# Mutating an antibody Fv against a DUF1828 domain-containing protein

Target, a DUF1828 domain-containing protein: MKTLNGKHGKLEKRRIWDVNKDMAKEIRFFASVLSCYTENDVLTIGIGNDPILPDRYLIISRFDDGEIDDSIGIQTYISEIEVANAIENIVLKKNSFTIDIKKKKENEVCARKIIINFDNIDTNLLVKYINEIFLNSSVKVIINI

Starting Fv: VH: QVQLQESGPGLVKPSETLSLTCTVSGFSVTDYFLHWVRQAPGKGLEWLGVIFEDGNPFYNTPFTSRLTISVDTSKNQFSLKLSSVTAADTAVYYCARGLGGILDHWGQGTLVTVSS VL: EIVLTQSPDFQSVTPKEKVTITCRASQSIFRSLHWYQQKPDQSPKLLIKHANELESGIPSRFSGSGSGTDFTLTINSLEAEDAATYYCQQHYDLPWTFGQGTKLEIK

Predicted structure:
């Protein structure tokens, strides 16, 4: 069982991408729950549609290891596997959080762009964790709130 | 102060396109979700669709082939077009501002009648 | 698609009574449930967001509760001006949907 308040899981099995999917596609979902926490020196942002059993979610994490960009992982409900060094850009707006995925990582993430829409989250907490996770990384961060 | 106002023809012939514009003030159409909702006489509220902050729309399932929602950022307006209308499309049409999926401000509504 | 079922469809009420309206979701929607009031010949007005958060400017006699599938709107000590139709609405997953409405009339 995955939760946004818990440790994100790594799955050994990769879920099969929908047979009708178009390559390099957008993922869009609505989120009502934000969980940002630090556990065992791992910074985690979890965004999803349920605090206990999300079927739409994004997890971004950073741990203190090696190269900074390789220490930043992203997982969604589509691939269910953490992919390192996959984020090119992020943009936070009043009601959306957009993540652009590096072209060379699109097959592992199963997306080029992830758009999360929301209306009831702790935006100040999210900004704090974005700034900490991406500190000194190559990821372009734009915050327009 | 936030205001939304619907405008457009109140009478539309069957098989033609219903076209409405929502003019807004007190906020920018690029900063919020923008919704259309309708209410047939004596009936409940029916969510038609939304256009997100990035200009992409989502339409409720019954309307995916007939509905277009668009934004004119230079005029601070958004619009609805519903093609191939029938008498079943007679309703009061509301535009609304979304704080995400929450409709926090509504226009006063405009009745559109579909009749020969 | 998530169906919201309100109960009752209609209720005739006396001023100063406590009134309870329910909304049941066809699946868990956490607290992504909102309440709107529509007085005769008026636009809907947001009353309560996220199940229990009273919108600014709404009288404190209104309250909301619930999480998951079962939600309640309560009017404590009904006033004559509260005669209206009340709608619940979910934004948990697209398409967003409204309940069928509950009409309150004053006896």
């Amino acid at each position: 069982m995955k939760t946004l308040n818990g440790k994100h899981g790594k799955l050994e099995k990769r879920r099969i991408w929908d047979v009708n999917k178009d390559m390099a596609k957008e993922i869009r979902f609505f989120a009502s729950v934000l969980s940002c926490y630090t556990e065992n020196d791992v910074l985690t942002i979890g965004i999803g549609n349920d605090p206990i059993l999300p079927d739409r979610y994004l997890i971004i994490s950073r741990f203190d290891d090696g190269e900074i960009d390789d220490s930043i992982g992203i997982q969604t409900y589509i691939s269910e596997i953490e992919v390192a060094n996959a984020i090119e850009n992020i943009v936070l707006k009043k009601n959306s959080f957009t993540i652009d995925i590096k072209k060379k990582k699109e097959n592992e993430v199963c997306a080029r762009k992830i758009i999360i829409n929301f209306d009831n989250i702790d935006t100040n907490l999210l900004v704090k964790y974005i700034n900490e996770i991406f500190l000194n990384s190559s990821v372009k961060v734009i915050i327009n709130i | 102060q936030v205001q939304l106002q619907e405008s457009g023809p109140g009478l539309v012939k069957p098989s033609e396109t219903l076209s409405l514009t929502c003019t807004v003030s007190g906020f920018s159409v690029t900063d919020y979700f923008l919704h259309w909702v309708r209410q047939a006489p004596g009936k409940g509220l029916e969510w038609l669709g939304v256009i997100f902050e990035d200009g992409n729309p989502f339409y409720n399932t019954p309307f995916t082939s007939r509905l277009t929602i668009s934004v004119d950022t230079s005029k601070n307006q958004f619009s609805l077009k519903l093609s191939s209308v029938t008498a079943a499309d007679t309703a009061v049409y509301y535009c609304a501002r979304g704080l995400g999926g929450i409709l926090d401000h509504w226009g006063q509504g405009t009745l559109v009648t579909v009749s020969s | 698609e998530i169906v919201l079922t309100q109960s009752p469809d209609f209720q005739s009420v006396t001023p100063k009574e406590k009134v309870t309206i329910t909304c049941r979701a066809s699946q868990s929607i956490f607290r992504s449930l909102h309440w709107y009031q529509q007085k005769p010949d008026q636009s809907p007005k947001l009353l309560i967001k996220h199940a229990n958060e009273l919108e600014s400017g709404i009288p404190s006699r209104f309250s909301g509760s619930g999480s998951g599938t079962d939600f309640t709107l309560t009017i404590n000590s009904l006033e004559a001006e509260d005669a209206a139709t009340y709608y619940c609405q979910q934004h948990y997953d697209l398409p967003w949907t409204f309940g069928q409405g509950t009409k309150l009339e004053i006896k």

The site combines target strands carrying R28, F30, S96 and N117 with loops around D50, N95 and D119, so a central aromatic ring lies among polar and charged groups. Binder residues are marked HC (heavy chain) or LC (light chain) and numbered sequentially along each chain.

All structures and effects here are computed, not measured. Each variant is built on the baseline, the best design so far.

## HC D31Q, HC F52E and LC W96V

HC D31 in CDR-H1 grazes target K94 and N95, HC F52 in CDR-H2 rests against target R28 and N117, and LC W96 in CDR-L3 meets target F30. If the binder takes on all three mutations, its engagement is predicted to be impaired. No reliable pose emerges. Losing two aromatic contacts is a plausible cause, but the effects cannot be separated.

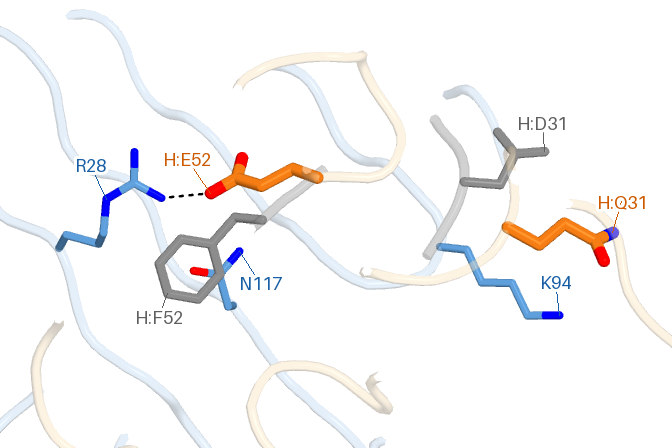
HC F52E and HC D31Q near target R28, K94 and N117, with old side chains gray, new ones orange and target residues blue. Each close-up shows one of several predicted models, with close polar atoms joined by dashes; a bond that most other predictions lack is treated as absent in the text.

## LC S32Q

LC S32 in CDR-L1 only brushes target S32. With glutamine here, the predicted verdict on binding is unfavorable. The complex is uncertain, and the longer side chain may lack room.

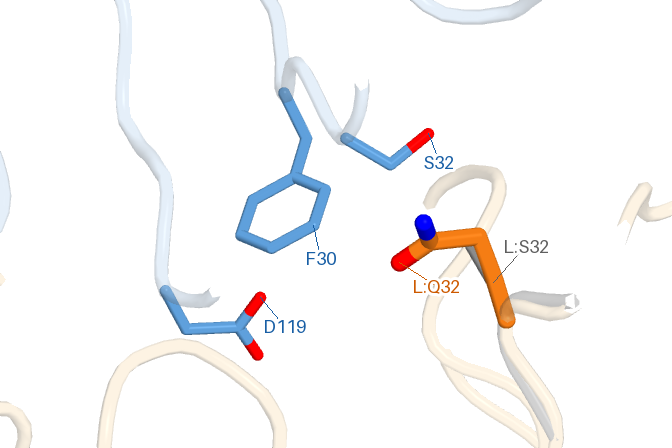
LC S32Q laid onto the earlier pose, with target F30, S32 and D119.

## HC D54I and HC L99I

HC D54 in CDR-H2 forms a salt bridge with target R28, while HC L99 in CDR-H3 lightly touches target N95 and D119. Once both become isoleucine, the binder is expected to grip more loosely than the baseline. It has no dependable pose. Isoleucine cannot pair with arginine's charge, which may explain the loss, though altered branching at HC 99 could contribute.

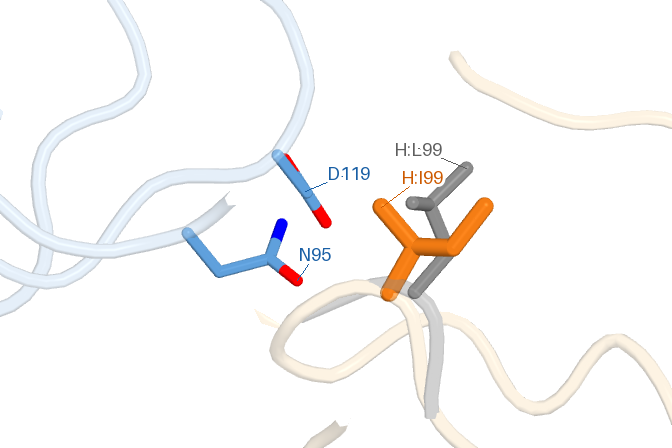
HC L99I laid onto the earlier pose, with target N95 and D119.

## HC F52Y and LC W96F

Both mutations keep an aromatic ring, where HC F52 contacts target R28 and N117 and LC W96 contacts target F30. According to the model, the pair decreases binding. The Fv cannot be placed with confidence, so contacts do not reveal which mutation is responsible.

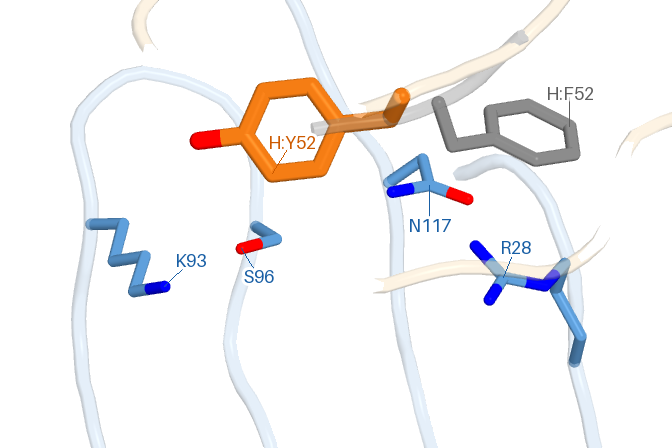
HC F52Y laid onto the earlier pose, with target R28, K93, S96 and N117.

## LC F30K

LC F30 in CDR-L1 lies against target V33 and P51. Relative to the baseline, still the starting Fv, lysine makes a better predicted binder, and it is carried forward.

The pose shifts. LC K30 lies along target D50 and D55 and hydrogen-bonds to the backbone of target L53. HC L99 gains packing against target D119, while LC Y92 loses it against target N49. A flexible, positive side chain probably suits this acidic loop better than a phenyl ring.

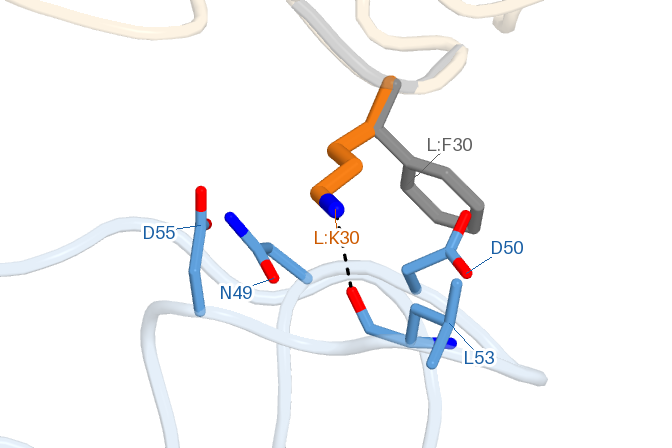
LC F30K with target N49, D50, L53 and D55, the old binder laid onto the new pose.

## HC F52E

In the new baseline, HC F52 leans on target R28. If the binder takes on glutamate here, its engagement is predicted to be severely impaired. No convincing pose remains. Although glutamate could pair with arginine, this position seems to need a nonpolar packing surface.

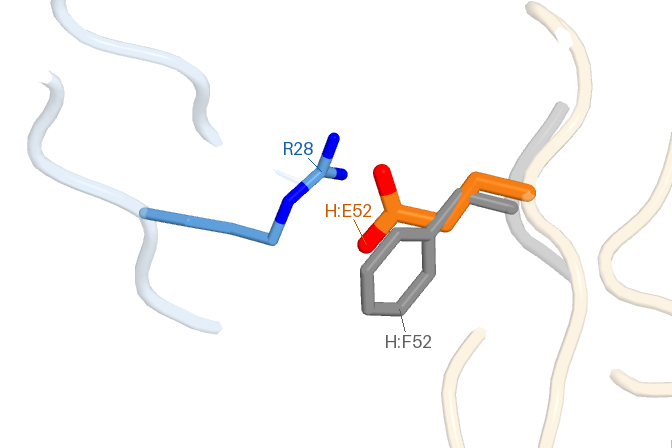
HC F52E laid onto the earlier pose, with target R28.

## HC F52L and HC L99K

HC F52 and HC L99 sit against target R28 and D119, respectively. For leucine and lysine in their places, the computed verdict is neutral, and the baseline stays.

Both new residues keep those partners, and HC D31 gains a salt bridge with target K94. Leucine may supply enough nonpolar surface at HC 52, although the mutations could also offset each other.

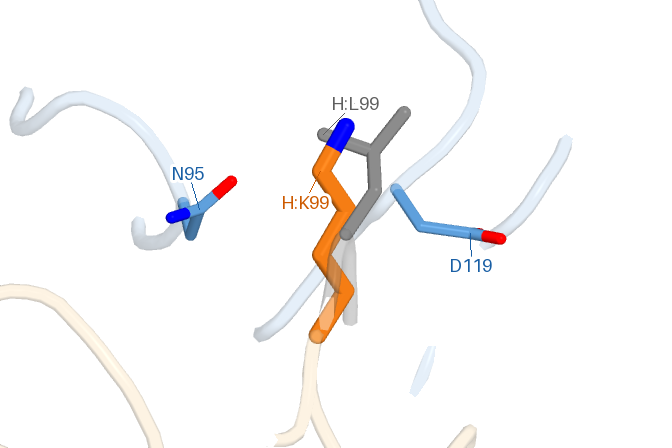
HC L99K with target N95 and D119.

## LC H91D

LC H91 in CDR-L3 presses against target F30. Once it becomes aspartate, the binder is expected to grip far more loosely than the baseline. The pose is unresolved, but a short, charged side chain is probably a poor neighbor for a phenyl ring.

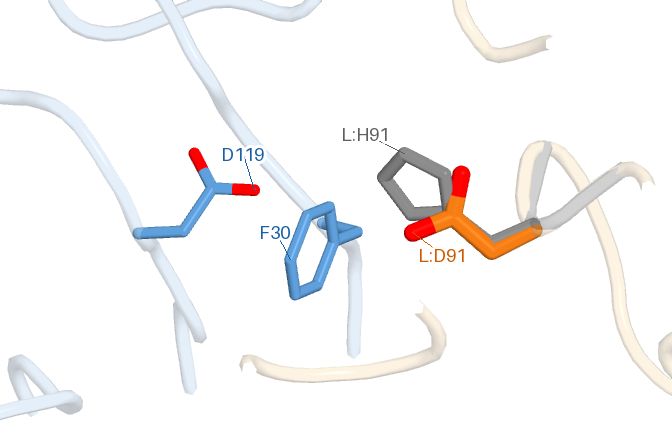
LC H91D laid onto the earlier pose, with target F30 and D119.

## HC F52W

This mutation enlarges the HC F52 ring that meets target R28. According to the model, it sharply decreases binding. No trustworthy pose is found. Tryptophan retains aromatic character, so its bulk or shape is the likelier problem.

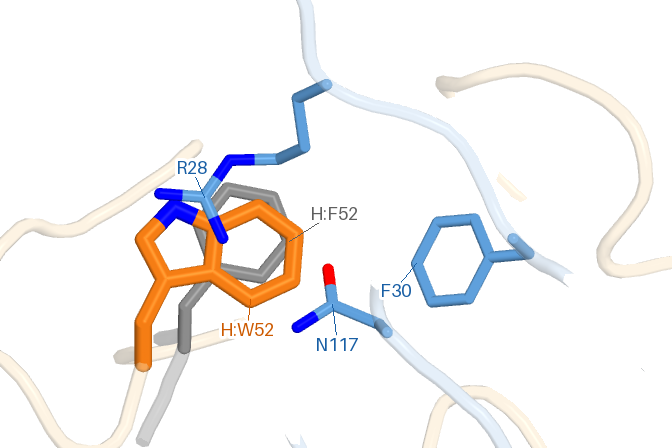
HC F52W with target R28, F30 and N117.

## LC H91F and LC D93P

In CDR-L3, LC H91 contacts target F30 and LC D93 forms a salt bridge with target R56. Relative to the baseline, the double mutation makes a much poorer predicted binder, without a settled pose. Proline removes the charge and may distort the loop, but this variant isolates neither mutation.

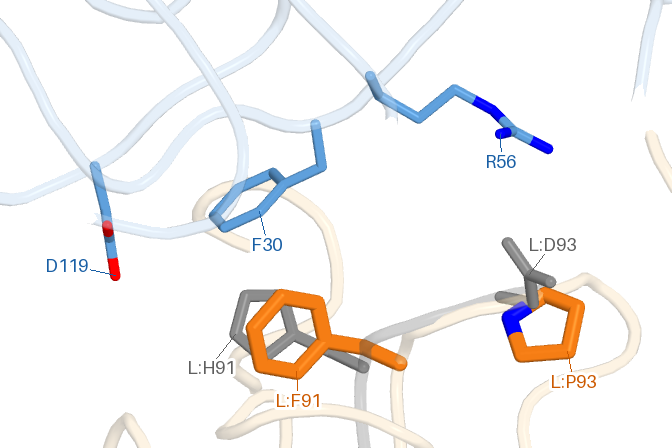
LC H91F and LC D93P with target F30, R56 and D119.

## HC G101Y

HC G101 in CDR-H3 just reaches target F30. If the binder takes on tyrosine here, its modelled engagement is impaired.

HC Y101 packs against target F30, F118 and D119 and hydrogen-bonds to the backbone of target A31, but LC H91 loses its contact with target F30. The added ring may compete with existing packing or strain a loop that benefits from glycine's flexibility.

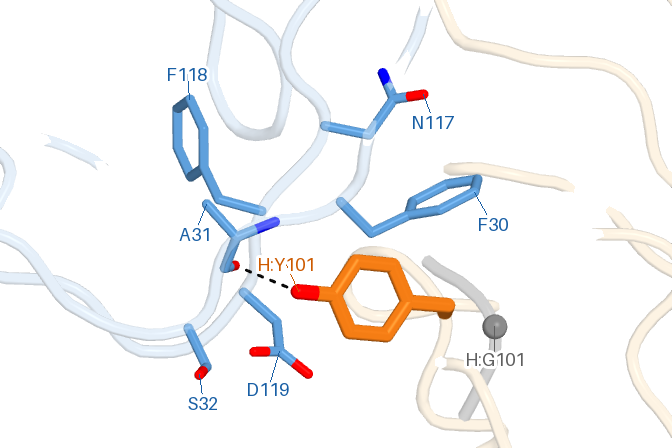
HC G101Y with target F30, A31, S32, N117, F118 and D119.

## HC F52W and LC R31F

HC F52 rests on target R28, and LC R31 in CDR-L1 skims target S32 and P51. For this pair, the predicted verdict is strongly unfavorable, with no reliable pose. HC F52W alone already causes a large loss, so little can be inferred about LC R31F.

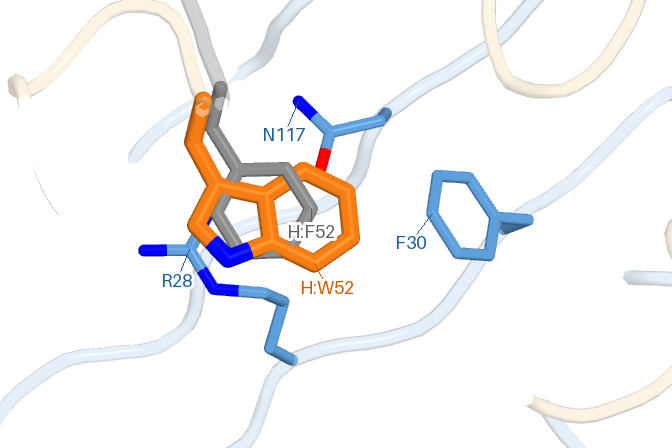
HC F52W with target R28, F30 and N117.

## LC H91F and LC W96F

LC H91 touches target F30, while LC W96 has no consistent target contact in this baseline. Once both become phenylalanine, the binder is expected to grip far more tightly, and this variant becomes the baseline.

Both rings pack against target F30, LC L94 joins them, and HC F52 regains target N117. A hydrophobic cluster around target F30 likely explains the gain. Each mutation appears earlier in a losing pair, so context seems to matter, and neither can take sole credit.

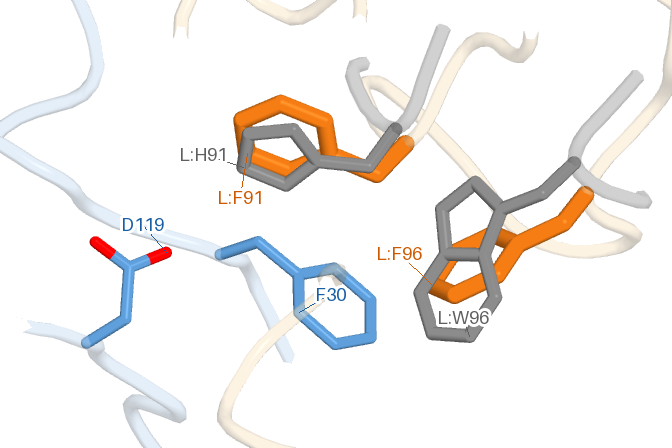
LC H91F and LC W96F with target F30 and D119.

## LC E53Q

LC E53 in CDR-L2 has no lasting contact with the target. According to the model, glutamine here decreases binding. LC Q53 hydrogen-bonds to target N120, but LC H50 loses its packing against target S32, which may outweigh the new bond.

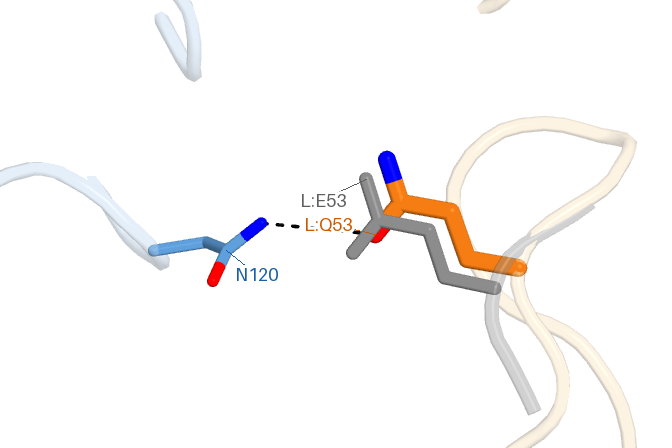
LC E53Q with target N120.

## HC F33N, HC I102Q and LC E53Q

HC F33 in CDR-H1 lies against target N117, HC I102 in CDR-H3 lies against target D119, and LC E53 lacks a steady partner. Relative to the baseline, the three mutations make a better predicted binder, and all are kept.

HC Q102 hydrogen-bonds to target D119, and LC Q53 to target N120. HC N33 only grazes target N117, and LC R31 loses packing against target P51. Amides plausibly suit the polar loop at target D119 and N120. Since LC E53Q alone is unfavorable, the gain appears to need at least one HC mutation.

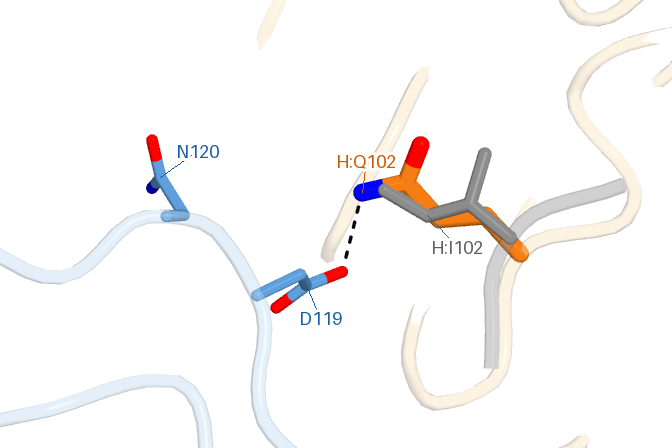
HC I102Q with target D119 and N120.

## The resulting Fv

The best design overall: VH: QVQLQESGPGLVKPSETLSLTCTVSGFSVTDYNLHWVRQAPGKGLEWLGVIFEDGNPFYNTPFTSRLTISVDTSKNQFSLKLSSVTAADTAVYYCARGLGGQLDHWGQGTLVTVSS VL: EIVLTQSPDFQSVTPKEKVTITCRASQSIKRSLHWYQQKPDQSPKLLIKHANQLESGIPSRFSGSGSGTDFTLTINSLEAEDAATYYCQQFYDLPFTFGQGTKLEIK

It carries HC F33N and I102Q with LC F30K, E53Q, H91F and W96F. It is predicted to bind far better than the starting Fv, with a confidently modelled interface.

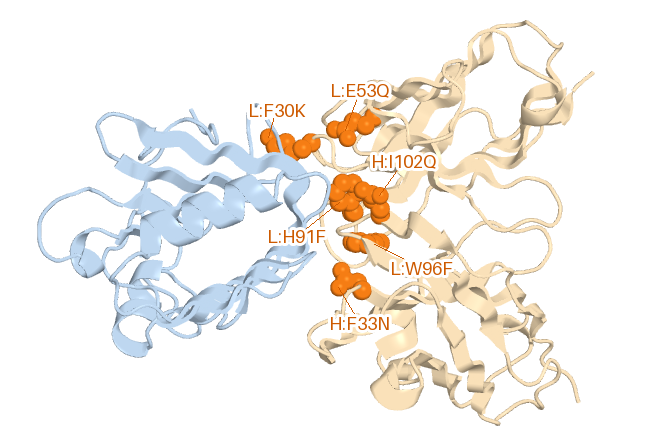
The whole final complex, with the target pale blue, the binder pale orange and side chains that differ from the start as orange spheres.

## What this target wants from a binder

The predictions favor a hydrophobic cluster around target F30, formed by LC F91, L94 and F96 together with HC F52. HC 52 also meets target R28 and suits a medium-sized nonpolar residue: phenylalanine, or perhaps leucine.

Around that core, they favor complementary charges. LC K30 and R31 face the acidic loop at target D50, LC D93 pairs with target R56, HC D54 with target R28, and HC D31 with target K94. Polar side chains supply hydrogen bonds: HC Q102 and LC H50 to target D119, HC E53 to target S96, and LC Y92 to target D55 and R56. LC Q53, bonded to target N120, is favored only alongside the accompanying HC mutations.

The predictions argue against glutamate or tryptophan at HC 52, aspartate at LC 91, glutamine at LC 32 and tyrosine at HC 101. Removing the salt bridges at HC D54 or LC D93 also looks risky, though that evidence comes only from paired mutations.